# Design review: a minibinder for Gem-associated protein 7

The target is Gem-associated protein 7 from Papilionoidea.

Target sequence: MKSESNDDQLSSKQDARAKLRESFLKAVNSLHGESCSIFTYEQSKLTGTFSSWKPDGSEVLIHDMKTPANIVMTSALLRTPDILAIQFDNPVVLKI

Starting binder sequence: MKPEDLLEIIKGAKPIRLFLTDDNIVEFDNFKDLRKYVKKFKKENPEFSDKILLVPQEKKGKQTPVIVKPDYILN

In silico complex, binder last:
């Protein structure tokens, strides 16, 4: 009877997690420069230009972010736990 | 537009595509099947559960990307 190594199972799970994160970031960061609406848990709707999702997933960079009070911030870094959803304004083709 | 309006778009879309990896796009005929899948996937992949990338297809064929927390569609 063969027993599988715990190192092989752990390494396979770590590789799968890394590939999932890499693929998500690749797909999302391909949306660089696209206009979007950001909905927060405080029920604020923000608008702006999507720039990037930080590699560790913790923050999102938005350019020209406009608040409900019509204040425009040239650059804003949003913490991902505060974000409920991001809706992009225009159809885009996401390559697989 | 309000957050509730976005949820209604997703709920009414057919199909809804979920992007998990380059090789793993999962297509759902309806919102109920999407929710069931995401709930299971979140339990199996905690690091992926913070946000997901969806492409709902609206009635007119419009397909705009939406990034949401799983809780947004799970209740």
């Amino acid at each position: 009877m063969k027993s599988e190594s715990n190192d092989d199972q752990l390494s396979s799970k770590q590789d799968a997690r890394a590939k999932l994160r890499e693929s998500f970031l690749k797909a999302v960061n391909s949306l660089h420069g696209e206009s979007c609406s950001i909905f927060t848990y405080e029920q604020s709707k923000l608008t702006g230009t999507f720039s990037s999702w930080k590699p560790d997933g913790s923050e999102v960079l938005i350019h020209d972010m406009k608040t409900p009070a019509n204040i425009v911030m040239t650059s804003a870094l949003l913490r991902t736990p505060d974000i409920l959803a991001i809706q992009f304004d225009n159809p885009v083709v996401l390559k697989i | 537009m309000k957050p509730e309006d976005l949820l209604e778009i997703i709920k009414g879309a057919k199909p809804i595509r979920l992007f998990l990896t380059d090789d793993n796009i999962v297509e759902f005929d309806n919102f109920k099947d999407l929710r069931k899948y995401v709930k299971k996937f979140k339990k199996e992949n905690p690091e992926f559960s913070d946000k997901i990338l969806l492409v709902p297809q609206e009635k007119k064929g419009k397909q705009t990307p939406v990034i949401v927390k799983p809780d947004y569609i799970l209740n």

All structures and outcomes here come from computed predictions of the interface, not from measurements of binding.

## Strands 3 and 4 and their flanking loops

The first candidate, binder mutation K69Y, is predicted to be neutral, so the starting sequence remains the working design. K69 sits in the loop after strand 4 and rests against target Y41. Tyrosine keeps that contact, reaches target P81 and hydrogen-bonds to the backbone of target T80, yet these additions bring no net advantage.

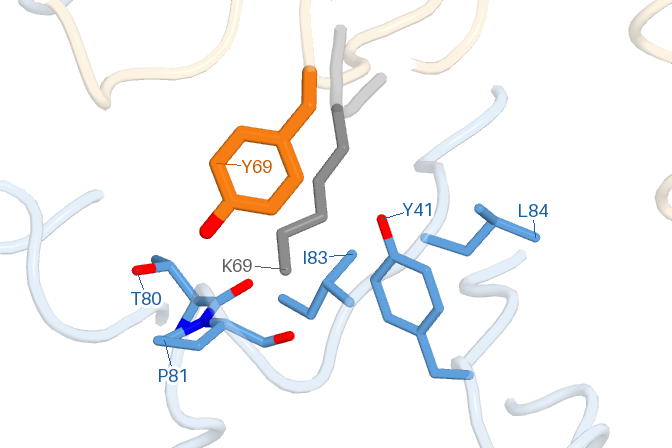
K69Y, with the old side chain in gray, the new one in orange and target Y41, T80, P81, I83 and L84 in blue. In every panel, a dashed line is a polar contact in that particular model; the text follows the consensus of the predictions, so the two can differ.

L53R+Q63V gives a large predicted loss. In the working design, L53 on strand 3 lies against target A27 and L94, while loop residue Q63 only grazes target P91 and V92. The candidate cannot be placed reliably on the target. Putting a charged arginine among nonpolar side chains is a plausible cause, but neither mutation is tested alone.

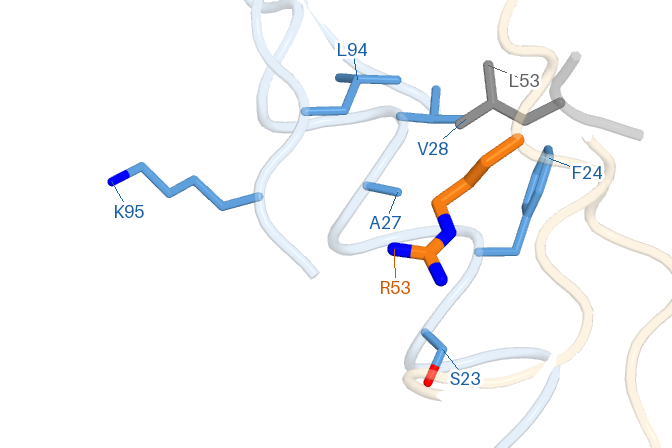
L53R, overlaid on the earlier design's pose near target F24, A27, V28 and L94.

V66F is predicted to be deleterious. The valine on strand 4 has only marginal contact with target I86 and Q87, whereas phenylalanine settles against Q87. The closer contact does not explain the loss, though a rigid ring may suit this strand position less well than valine.

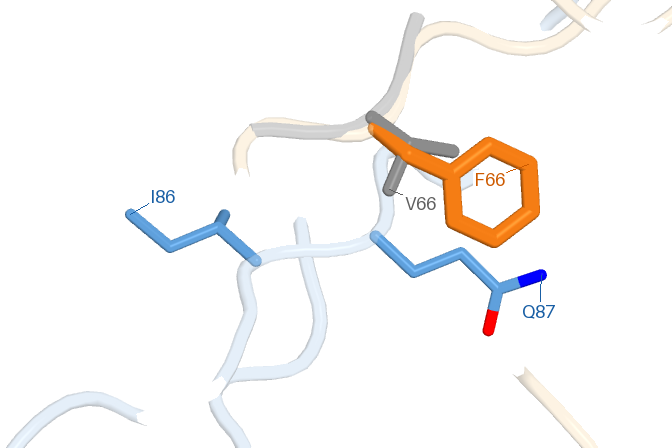
V66F beside target I86 and Q87.

K62E+V66M leaves the prediction essentially unchanged and is not kept. Binder position 62 goes from brushing target D89 to lying against P91, and the methionine meets target Q87. Binder Q63 and P65 gain backbone hydrogen bonds, while T64 loses target P91. As with V66F, closer contact with Q87 comes without a predicted gain.

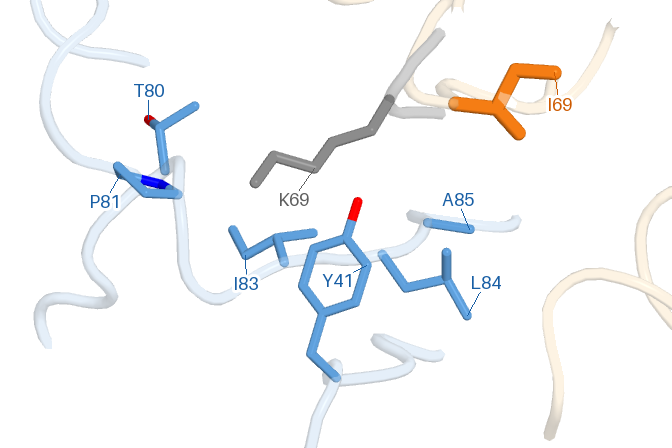
K69I near target Y41, T80, P81 and L84.

Placed in its proper order, between V66F and the pair just described, is K69I, which is predicted to be strongly deleterious. The lysine's contact with target Y41 gives way to a complex too uncertain to interpret. Since tyrosine is tolerated, this loop position may need a long side chain with a polar tip, or may have trouble fitting one that branches next to the backbone.

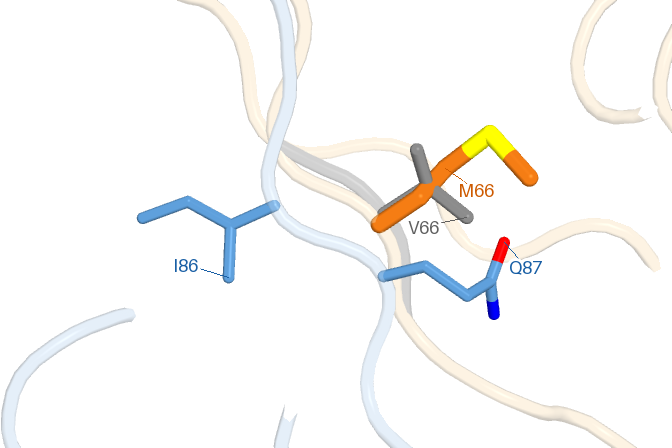
V66M, from K62E+V66M, beside target I86 and Q87.

T64N is predicted to be neutral. In the loop before strand 4, threonine contacts target N90 and P91. Asparagine keeps N90, gives up P91 and hydrogen-bonds to the backbone of target F88 and D89. Exchanging some packing for polar contacts appears to be an even trade.

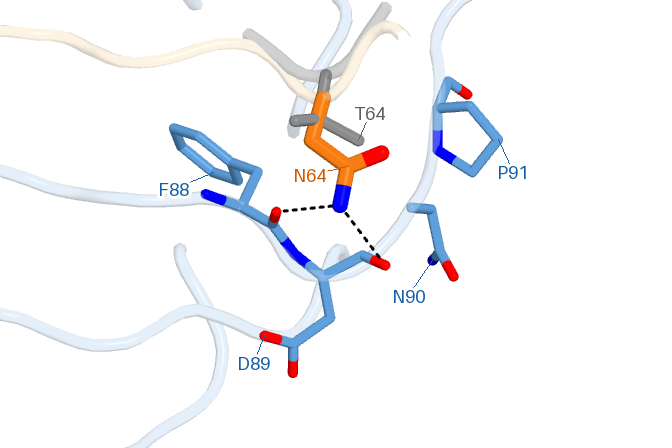
T64N with target F88, D89, N90 and P91.

V55I brings a predicted gain and joins the working design. The valine on strand 3 just reaches target L94, and isoleucine has no persistent target contact in this model. The changes appear elsewhere: binder F19 now meets target S23, and binder L53 meets target F24. The extra carbon may act indirectly, adjusting how neighboring side chains sit against the target helix.

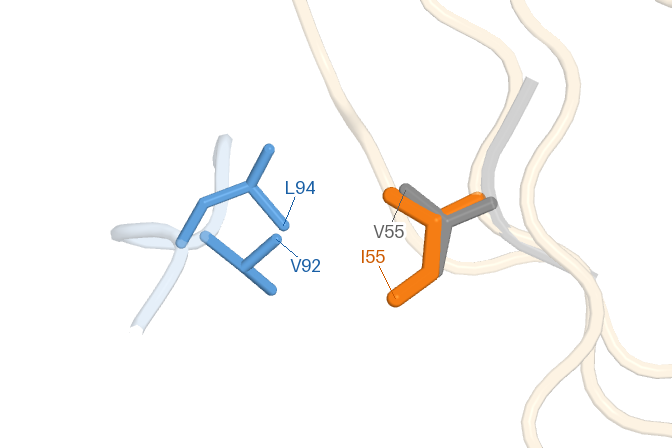
V55I near target V92 and L94.

## Strand 1 and the target helix

T21S is predicted to be neutral against the working design, which now carries V55I. Binder T21 leans on target S23. Serine, lacking the methyl group, only skims it, and binder F19 loses its own contact with S23. Close packing on that residue therefore seems dispensable.

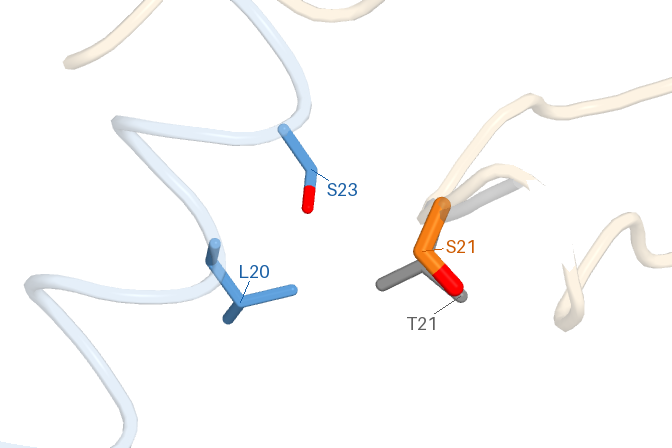
T21S beside target L20 and S23.

A predicted loss follows from L20D. The binder's L20 lies against the target's L20, and aspartate makes no lasting contact in its place. Binder F19 also leaves target S23, and binder K51 loses its hydrogen bond to the backbone of target I83. A short, charged side chain is probably a poor partner for the target leucine.

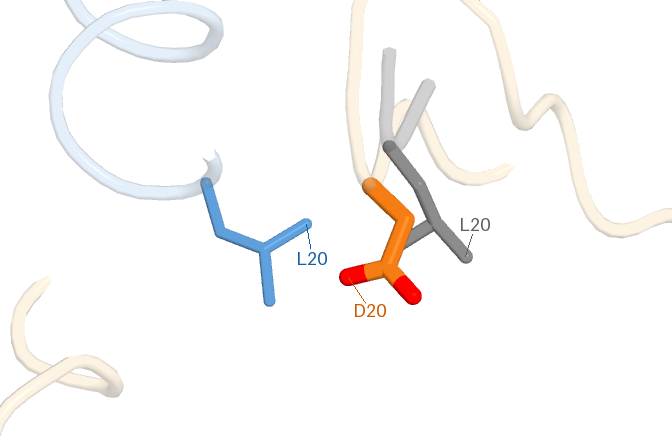
Binder mutation L20D near the target's L20.

T21E is predicted to be deleterious. Like serine, glutamate scarcely reaches target S23 and costs binder F19 its contact there, so those changes cannot by themselves explain the result. Binder D50 even gains a salt bridge to target R21, and binder L53 gains target A27 and V28. Glutamate's charge or length may be unwelcome, but the contacts do not settle it.

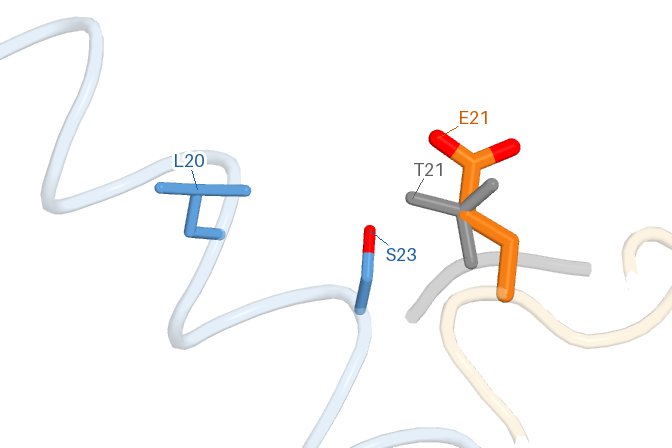
T21E beside target L20 and S23.

## The central hydrophobic patch and its rim

For Q63K+Y72D, the predicted loss is large. Binder position 63 stays at the fringe of target P91 and V92. On helix 3, Y72 rests on target L84, whereas aspartate only grazes L84 and Y41. The backbone hydrogen bond between binder K69 and target L84 disappears, as does the contact of binder I67 with target F24. Removing the ring is the likelier cause, although the pair does not isolate it.

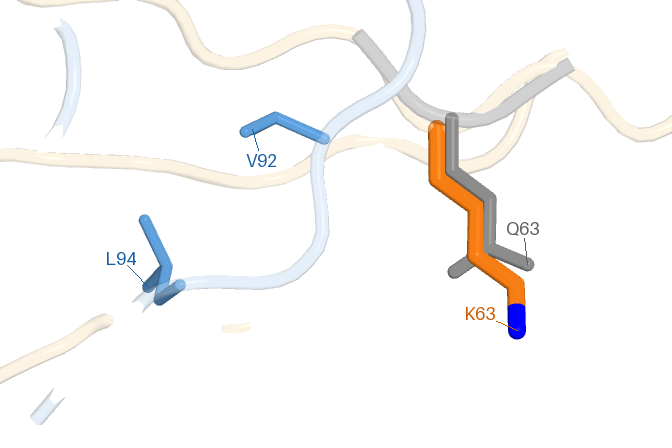
Q63K near target V92 and L94.

I67K is predicted to be strongly deleterious. On strand 4, I67 fits among target F24, V28, W53 and F88 while its backbone pairs with target I86. With lysine, no dependable binding arrangement emerges. This hydrophobic pocket presumably offers little to compensate for burying a charge.

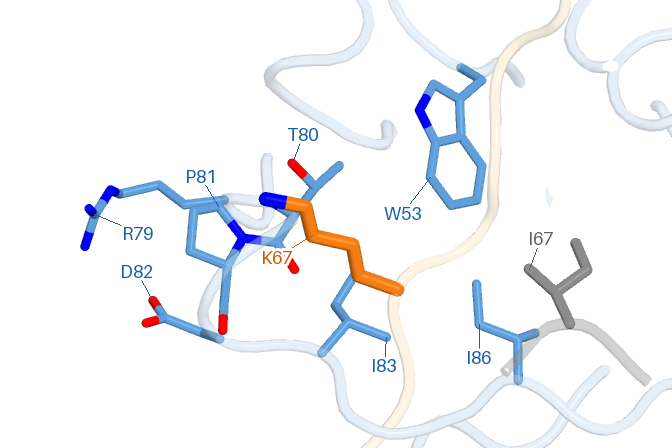
I67K, overlaid on the earlier design's pose near target W53, T80, I83 and I86.

I67W also produces a large predicted loss. Tryptophan preserves the backbone pairing and adds packing against target A27, L31 and I86, but loses V28. Nearby, binder L53 leaves target F24 and binder K51 loses its hydrogen bond to target I83. The bulky ring seems to reach more of the pocket at the expense of the surrounding fit.

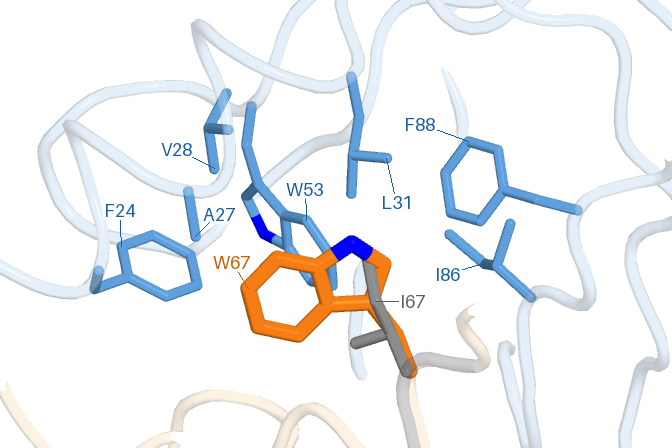
I67W among target F24, A27, V28, L31, W53, I86 and F88.

K51N comes out neutral in the prediction and is not carried forward. The loop lysine lies along target F24, W53 and I83 and hydrogen-bonds to the backbone of T80 and I83. Asparagine retains only F24 and W53. Binder K69 takes over the bonds to T80 and I83 while giving up its backbone bond to target L84, a rearrangement that may cushion the change.

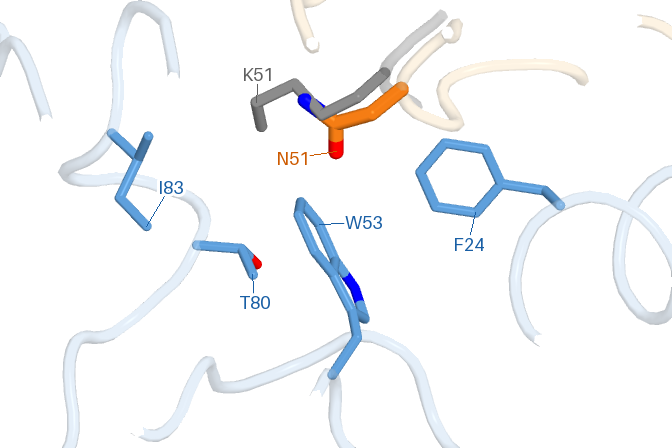
K51N with target F24, W53, T80 and I83.

I67F is predicted to be strongly deleterious. Phenylalanine keeps the backbone bond and adds packing against target L31 and I86. As with tryptophan, however, target V28 is lost and binder L53 separates from target F24. Both aromatic results suggest that hydrophobicity is not enough and that the pocket favors isoleucine's compact, branched shape.

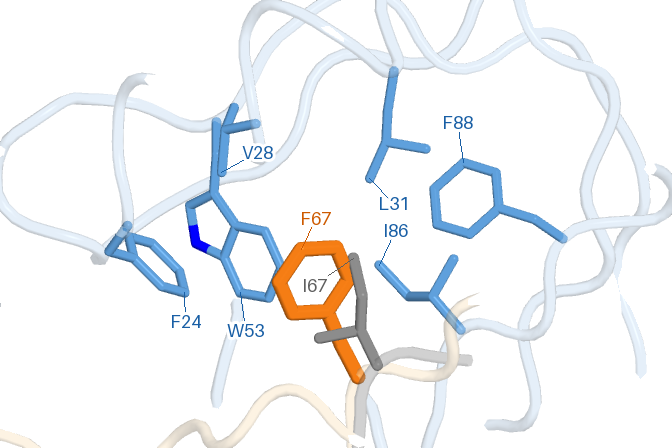
I67F among target F24, V28, L31, W53, I86 and F88.

I67N+V68M results in a large predicted loss. The working design fills the pocket with I67 and sets V68 against target A85, while the candidate has no trustworthy placement. A polar amide in the pocket is a reasonable suspect given the other mutations at position 67, but the effect of V68M remains unknown.

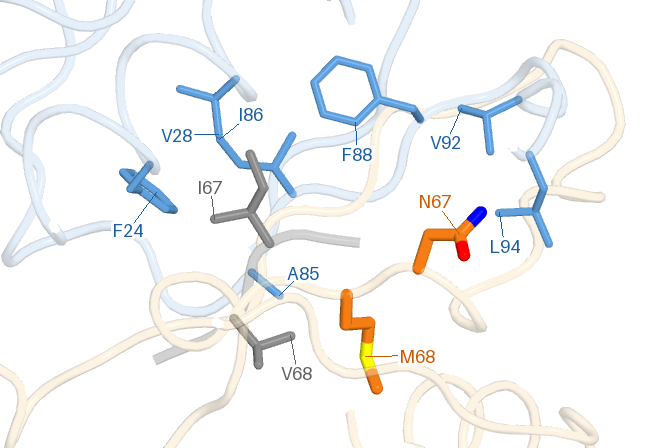
I67N+V68M, overlaid on the earlier design's pose near target F24, V28, A85, I86 and F88.

## Binder helices and the periphery

Y72F is predicted to be beneficial and enters the working design alongside V55I. Both rings rest on target L84, and no other contact changes, so the contacts leave the gain unexplained. One possibility is that a ring without a hydroxyl is easier to bury against leucine. That would also fit the loss seen in the candidate containing Y72D.

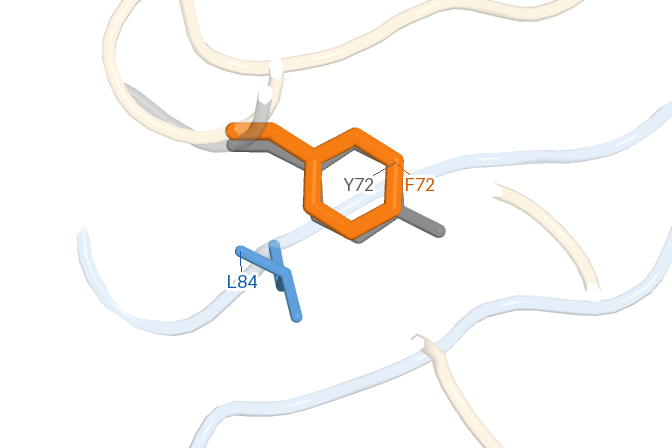
Y72F beside target L84.

K42V+E58S gives a predicted gain, and both mutations are kept. Neither position 42 on helix 2 nor loop position 58 holds a stable target contact before or after. Elsewhere, binder D50 gains a hydrogen bond to target T80 and binder I67 loses target F24. An indirect effect on the binder's shape is possible, but neither mutation can be credited alone.

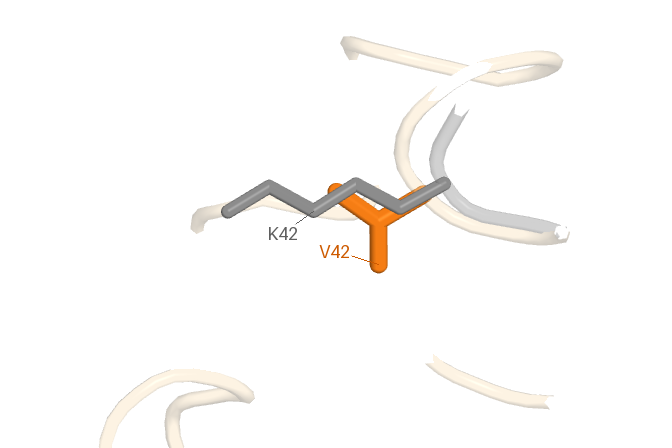
K42V, with no target residue close enough to be drawn.

## The whole interface

The best design in this ranked series carries K42V+V55I+E58S+Y72F. It shows a large predicted gain over the start, and its interface is modelled with confidence.

Final binder sequence: MKPEDLLEIIKGAKPIRLFLTDDNIVEFDNFKDLRKYVKKFVKENPEFSDKILLIPQSKKGKQTPVIVKPDFILN

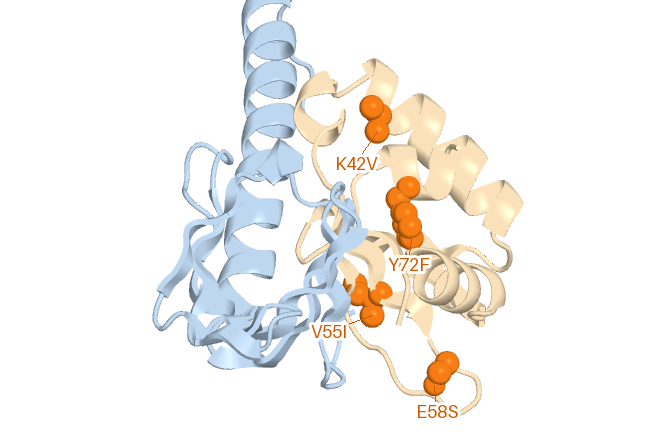
The final complex, with the target in pale blue, the binder in pale orange and the side chains of K42V, V55I, E58S and Y72F as orange spheres.

The predictions favor a binder that pairs its backbone with the target and covers the adjacent hydrophobic surface. Binder Q63, P65, I67 and K69 form backbone hydrogen bonds with target V92, F88, I86 and L84, respectively. At the center, position 67 favors isoleucine against target V28, W53 and F88, and charged or aromatic replacements bring large predicted losses.

Around this center, the predictions favor phenylalanine at binder position 72 against target L84, leucine at 20 against the target's L20, and isoleucine at 55, which reaches target L94 in the final model. Leucine at 53, against target F24, is probably worth preserving, and V42 and S58 are supported only as a pair. The binder's rim allows some choice: lysine or tyrosine at 69, lysine or asparagine at 51, threonine or asparagine at 64, and threonine or serine at 21.

The predictions argue against acidic residues at binder positions 20 and 21, phenylalanine at 66 and isoleucine at 69. Paired mutations also cast doubt on charges at 53 and 72. Overall, they favor nonpolar side chains sized to fit the target's hydrophobic surface over larger ones that merely touch more of it.